Q: The target is N-acetylglutamate synthase from Bacteroidota, possibly one domain of it: MNKLDFNNKTFSLITNSKNGEVDTETVFEYSQKGNLVTAEYHGGNIRYGKIISVLKSNELHMRYQCITTDDELKAGKAIAEISLNEQGKIKLKLNWEWLGGNQTIGTSEYIEN

The starting minibinder is: QKKPFNAIDWLVEGGFENQPDFLKKAAKILKADLDDEESKERLYNKVQIYFFQFMDENKKEYESEEEFKEAFLEFIKEQVQ

Co-folded model of the target and the binder:
């Protein structure tokens, strides 16, 4: 899809089903090269985080990791469904899962700022 | 013709979780017990964290999946020494 461009865009959380590591203060800074879509994020309980993903049809297939403000290293995965709102802003609906210990899963939504 | 191997595609397509031979080698290096679910979950977490580290520190392109996996396992070995 040639109109989809994540470069120089930031995203913020709209909703999350649970888990307080990411919140409305967390900012995601995206970049894109071809079907490679990456991001760095910080804010809320996130000291520094990184996302690597592949754009496949209308989805981002994501793997992510972060260090929390409590110095915990966490990794996870998600599939994000992509849509555009009426202003052409990108929305991402994630089905996410943290790897390691007591598999925590959930859903979240993000909007392009 | 496209590039021969893409490590990021390998990861996002469930790469290491779906490769028993790779997991056995990684478990040996990281001293994980693949018959214990908690140990296996910690292994998955560590392998992905090491993957991000490896990709940040090693920008080499690999010609094959086997070449990549060998290099990645060597990287993991270096981290635990």

All structures and binding outcomes here are computed, not measured.

Would the binder's V12L variant bind the target more weakly than the starting design, or more strongly?

A: More weakly, the prediction says. In helix 1, valine rests against target V54 and H61. Leucine keeps V54 but trades H61 for S53, M62 and R63, and binder E13 loses its salt bridge to target K56. The longer side chain may shift the helix.

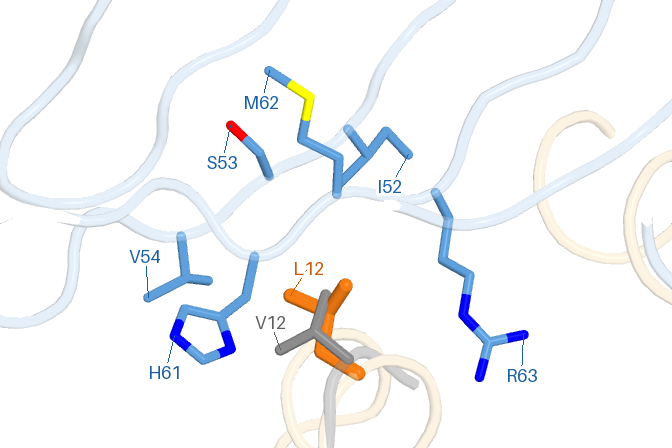
V12L near target V54, H61 and R63, with the old side chain gray, the new one orange and target residues blue. These views use one predicted model apiece and draw its polar contacts as dashes; a bond that most other predictions lack is treated as absent in the text.

Q: With E17M, Q48M, I49A and F52M, does the binder still hold on as well?

A: No, it is predicted to hold far less well. Loop residue E17 gives up the charge that pairs with target R63, while helix 3 loses Q48's hydrogen-bonding amide and F52's ring. No reliable pose emerges, and no single substitution can be blamed.

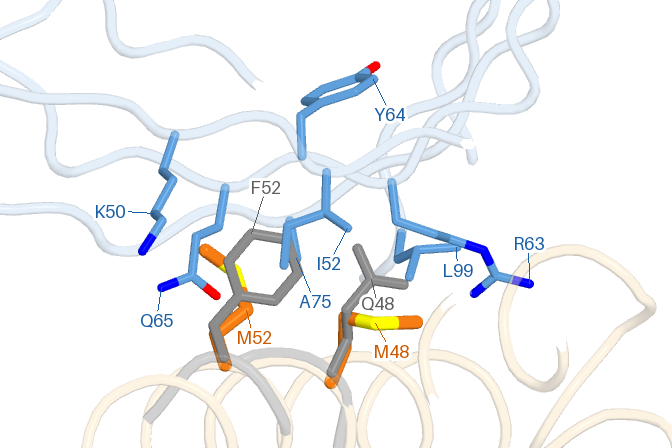
F52M and Q48M laid onto the earlier pose, near target I52, R63 and Q65.

Q: Tell me if I49A alone compromises binding.

A: It doesn't; it strengthens predicted binding and becomes the incumbent. Alanine still touches target L73, while binder Y44 gains packing against target L99, and binder N45 against target K74 and A75. Less bulk may let helix 3 settle closer.

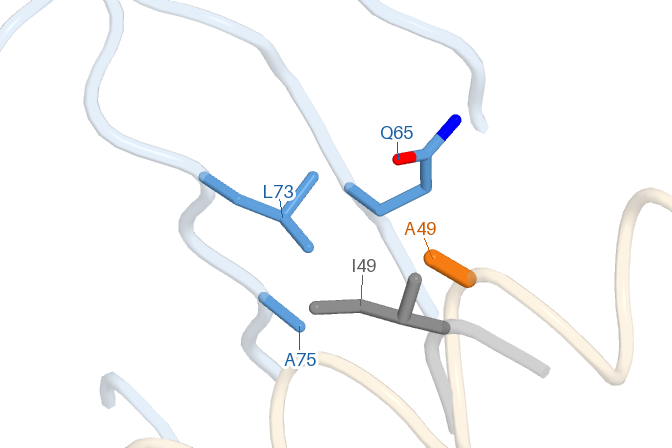
I49A with target Q65, L73 and A75.

Q: Any binding benefit from D9I?

A: None; it's a predicted liability. Aspartate and isoleucine both only graze target V54 from helix 1, so the contacts don't explain the loss.

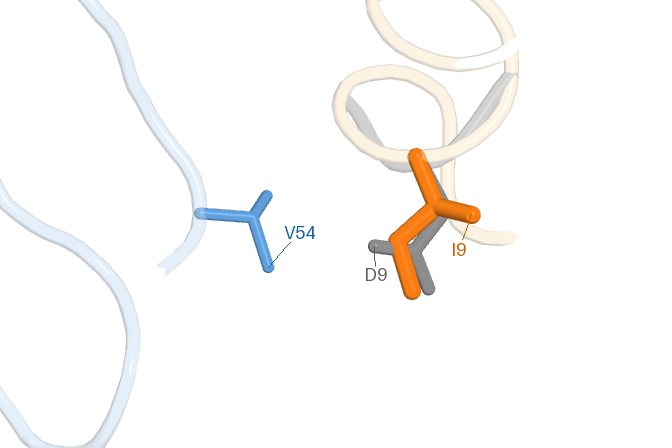
D9I beside target V54.

Q: How would N45W change the interaction?

A: It would weaken it greatly, as modelled. In helix 3, asparagine hydrogen-bonds to the backbone of target L73 and A75. Tryptophan bonds to that of C66 and K74 instead and reaches Q65, but binder Q48 loses its contacts with target A75, G76 and L99. The large ring seems to displace this neighbor.

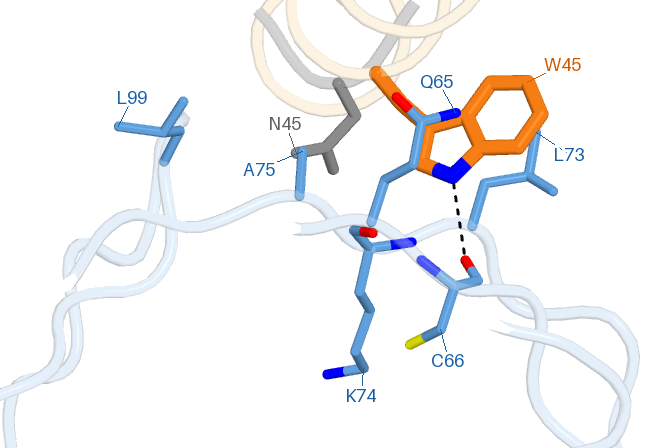
N45W with target Q65, C66 and L73 to A75.

Q: Quick check on N45V: gain, loss, or wash?

A: A predicted gain, so it joins I49A in the incumbent. Valine gives up the backbone hydrogen bonds but still lies against target L73, K74 and A75, though binder F52 loses touch with target I51. A compact nonpolar group probably suits this patch because it costs less than an amide to take out of water.

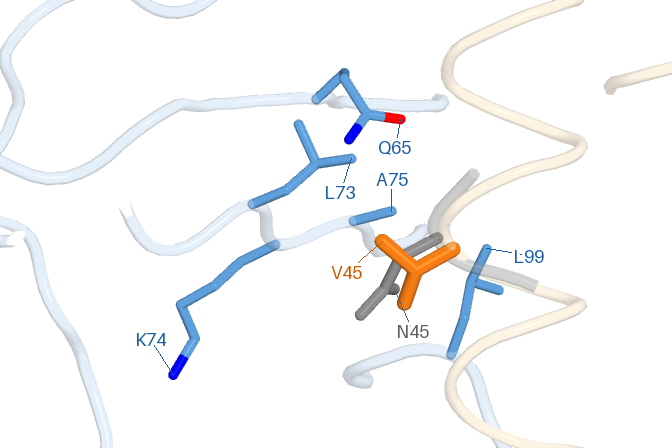
N45V with target L73, K74, A75 and L99.

Q: Would a variant with V12I, E17D, V45L and Q48P bind more weakly than the incumbent, or more strongly?

A: Far more weakly, by prediction, with no dependable placement on the target. Proline removes Q48's hydrogen bonds and may distort helix 3, while aspartate shortens the reach toward target R63 and K77. The trial can't separate these effects.

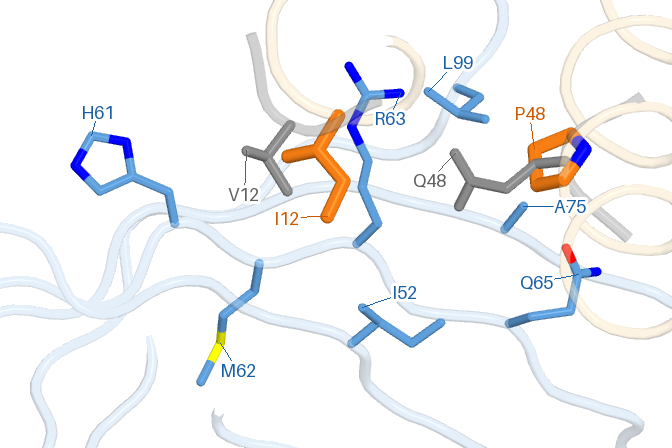
Q48P and V12I laid onto the earlier pose, near target H61, R63 and A75.

Q: Does the R42K variant still hold on as well as before?

A: Yes, about as well in the prediction, and the incumbent stays. Neither side chain at this helix 3 position keeps a steady contact with the target, and the charge is conserved.

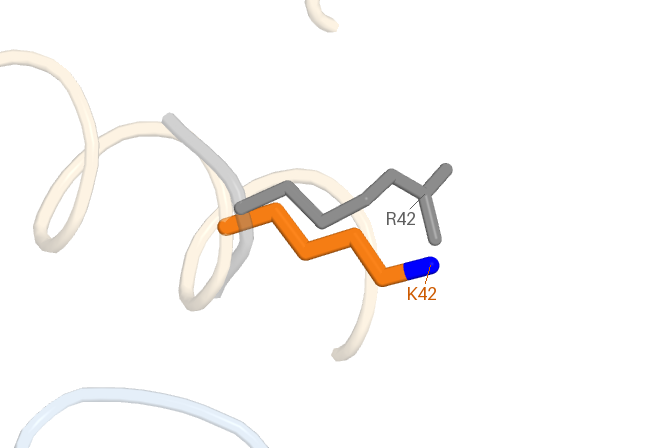
R42K, with no target residue close enough to draw.

Q: Tell me if F52L compromises binding.

A: Yes, predicted binding is badly compromised. From helix 3, the ring spans target K50, I52, R63, Y64 and Q65. Leucine reaches only I52 and Q65, and binder Q48 and A49 also lose packing. This stretch of strands appears to need a broad, flat side chain.

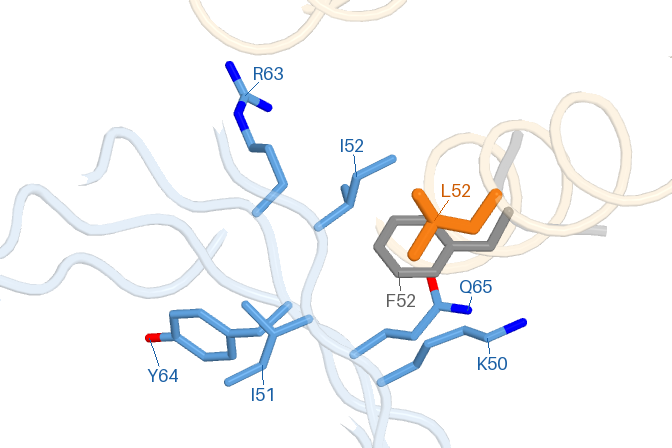
F52L with target K50 to I52 and R63 to Q65.

Q: Any benefit from L11W, V12T, Y44L and Q48W together?

A: None; they're a large predicted liability, and the pose is uncertain. Binder L11 and Q48 both sit against target R63, so tryptophans may crowd it. The other substitutions alter side chains facing target V54, H61 and L99 and could also contribute.

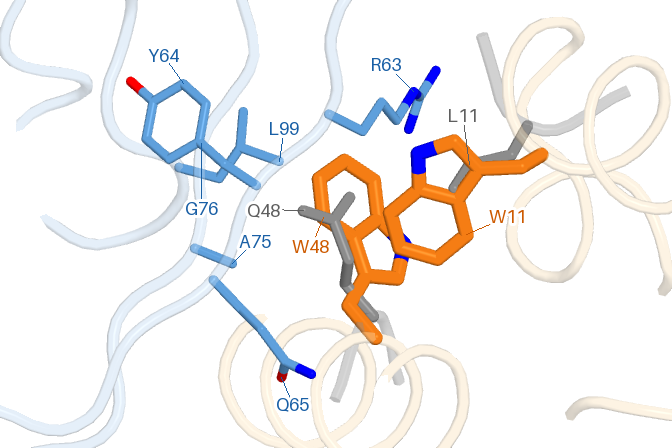
Q48W and L11W with target R63, A75 and L99.

Q: How would F52G change the interaction?

A: It is expected to weaken it sharply. Glycine has no side chain to replace the ring and scarcely brushes target I52 and Q65; it may also loosen the helix. Binder F51 picks up contact with target I52, apparently too little to compensate, and binder E17 loses its salt bridge to target K77.

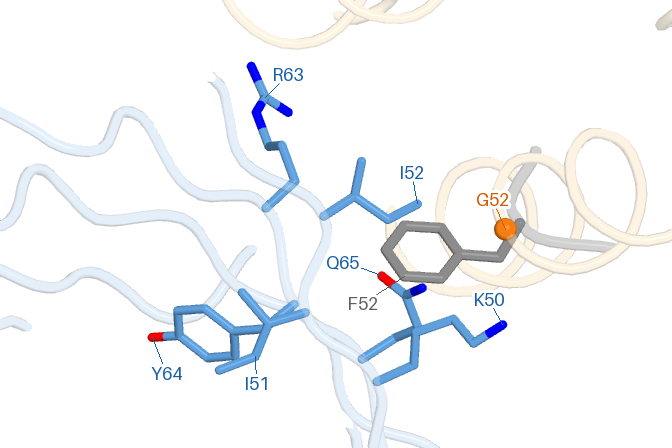
F52G with target K50, I52, R63 and Q65.

Q: V12R, E17D, Q48L and D56P: gain, loss, or wash?

A: A large predicted loss, without a trustworthy pose. Leucine can't make Q48's side-chain hydrogen bonds, proline removes the helix 3 charge paired with target K50, and arginine puts a long, charged group where valine meets target V54. Any of the four may contribute.

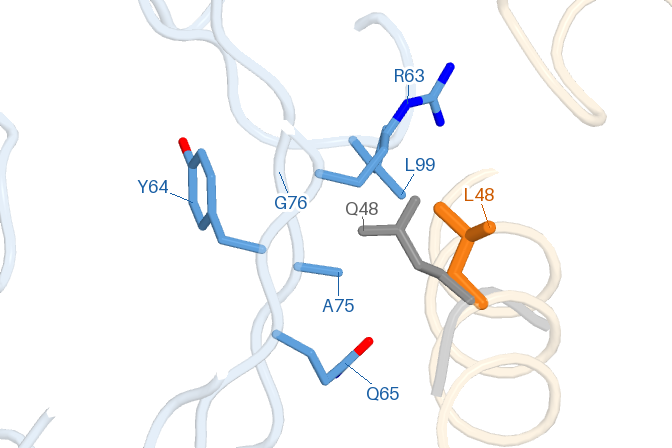
Q48L laid onto the earlier pose, near target R63, Y64 and G76.

Q: Would I8R, V12A, E13I and F52L make binding weaker or stronger?

A: Far weaker, as computed, with no settled pose. F52L is already costly alone and could suffice. In helix 1, the others put charge by target L36 and I52, trim the side chain facing V54 and remove the partner of target K56, at unknown extra cost.

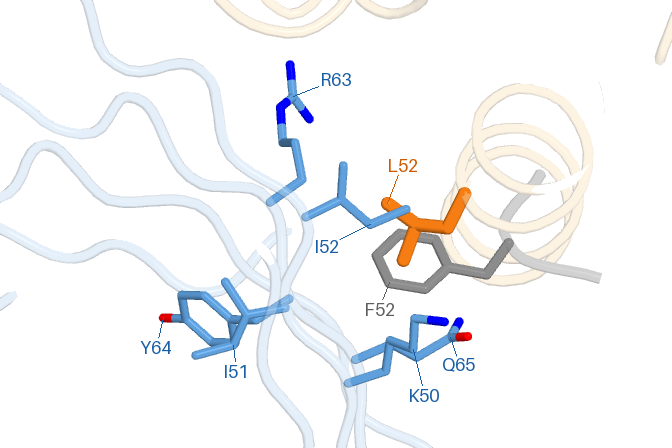
F52L with target I52, R63, Y64 and Q65.

Q: With N6S, E13D, E41K and K60A, does the binder still hold on as well?

A: Yes, and even better by prediction, so all four enter the incumbent. In helix 3, lysine keeps glutamate's contact with target G100 and adds a hydrogen bond to the backbone of G101, in the same target loop. Binder D13 retains the salt bridge to target K56, and binder F52 regains target I51, though binder Y44 leaves G100. Binder loop positions 6 and 60 make no lasting contact before or after. The new hydrogen bond may help, but no variant isolates it.

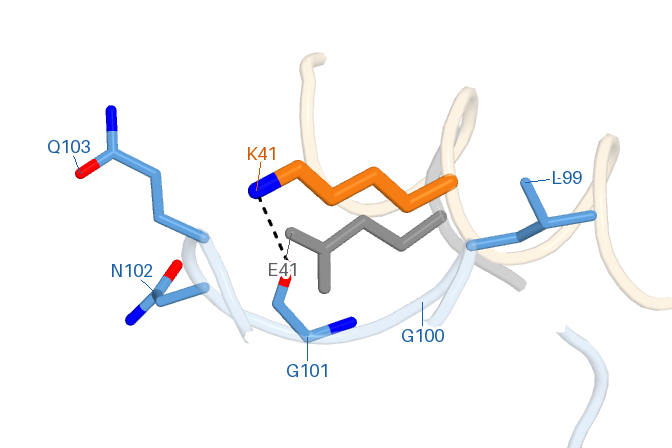
E41K with target L99 to Q103.

Q: Tell me if V45N compromises binding.

A: Yes, modelled binding is compromised. Asparagine recovers its hydrogen bonds to the backbone of target L73 and A75 but lacks valine's packing against L73 and L99. As in the forward substitution, nonpolar fit seems worth more here than those bonds.

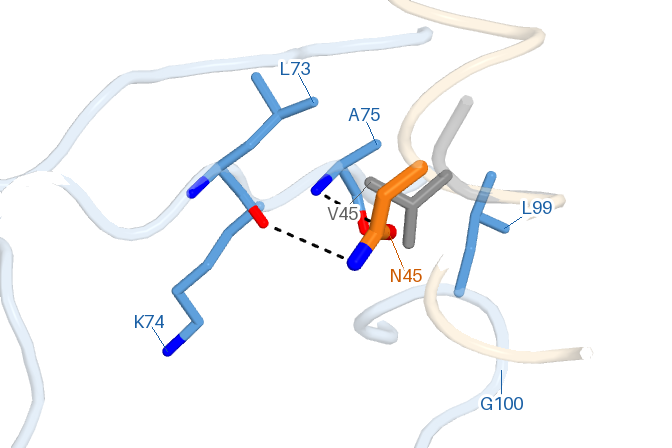
V45N with target L73, K74, A75 and L99.

Q: Any benefit from D9L, G15Y, F16D and K41Y?

A: None; the set is a major predicted liability. Binder L9 gains packing on target V54, and loop residue D16 pairs with target R63 and K77, while Y15 only skims R63. However, binder E17 loses its salt bridge to R63, binder Q48 and F52 lose packing, and tyrosine at 41 lacks the bond to target G101. The adjacent acids may compete, though the cause isn't isolated.

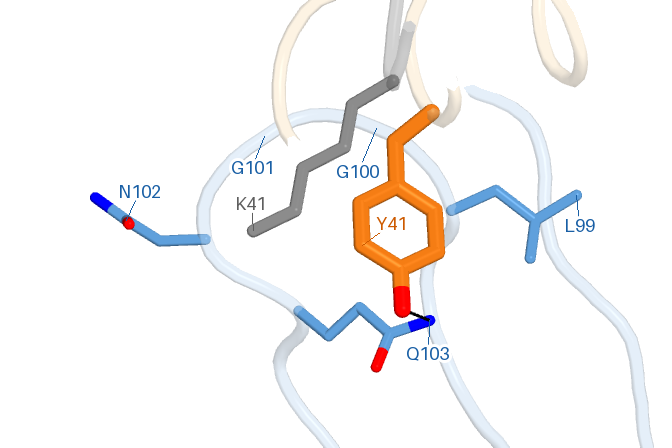
K41Y with target G100, G101 and Q103.

Q: How would F52R change the interaction?

A: It would weaken it severely in the prediction. Arginine keeps only target K50 and Q65 from the ring's footprint and brings a positive charge close to K50. Repulsion probably adds to the lost packing also seen with leucine and glycine.

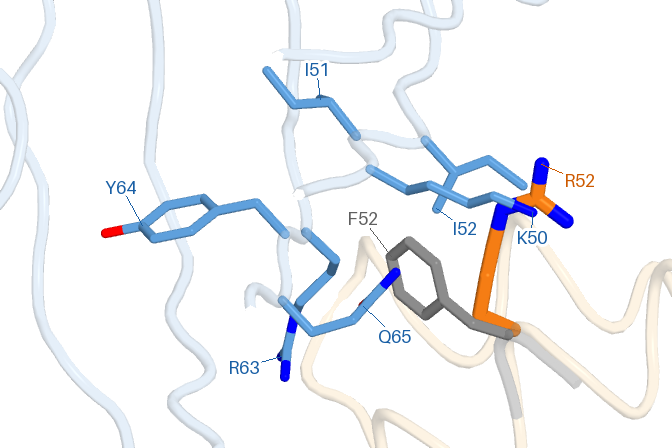
F52R with target K50, I52 and Q65.

Q: Quick check on E17P: gain, loss, or wash?

A: A predicted loss. Glutamate bridges from the binder's loop to target R63 and K77, whereas proline makes no stable contact. Binder Y44 and Q48 also come away from target L99, so both the missing charge and an altered loop shape may matter.

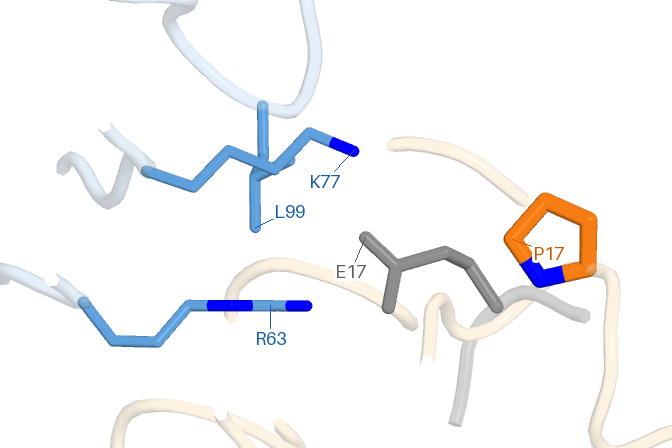
E17P with target R63, K77 and L99.

Q: Would F16L, Y44F, Q48M and A49I make binding weaker or stronger?

A: Far weaker, according to the prediction. Methionine still lies against target R63 and A75 but lacks glutamine's hydrogen bonds. Binder positions 16 and 44 lose touch with the target, and isoleucine at 49 keeps target L73 but not Q65, undoing an earlier gain. The salt bridge from binder E17 to target R63 goes too. The damage may well be shared.

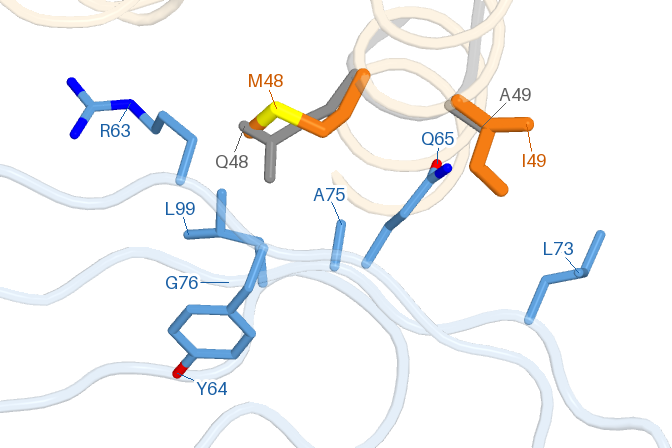
Q48M and A49I with target R63, Q65, L73 and A75.

Q: Which design comes out best overall?

A: The incumbent carrying N6S, E13D, E41K, N45V, I49A and K60A, which is predicted to bind far better than the start and has a confidently modelled interface. Its sequence is: QKKPFSAIDWLVDGGFENQPDFLKKAAKILKADLDDEESKKRLYVKVQAYFFQFMDENKAEYESEEEFKEAFLEFIKEQVQ

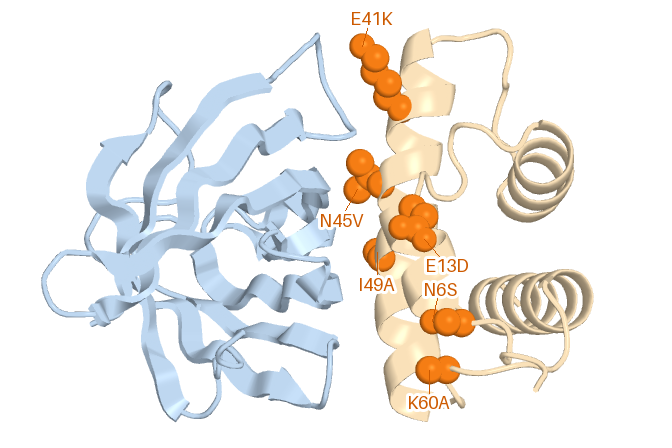
The final complex, with the target pale blue, the binder pale orange and side chains that differ from the start as orange spheres.

Q: What does this target want from a binder?

A: The predictions favor helix 3 lying close against the target's strands. Binder F52 supplies a broad ring over target K50 to I52 and R63 to Q65; leucine, glycine and arginine all do far worse. Binder Q48 hydrogen-bonds to target R63 and the backbone of Y64 and G76, and looks worth keeping, although it is only ever replaced alongside other residues. Near target L73, small nonpolar side chains are favored: valine at binder position 45 and alanine at 49.

Around that core, the favored design sets binder I8, L11 and V12 against target L36, I52, V54, H61 and R63, and binder K41 and Y44 against the target's L99 to G101 loop. Its acidic residues meet the target's basic ones: D13 with K56, E17 with R63 and K77, and D56 with K50.

The predictions argue against extra bulk at binder positions 12, 45 and 49, proline at 17, isoleucine at 9, and gaining new contacts at the expense of those made by Q48 and F52.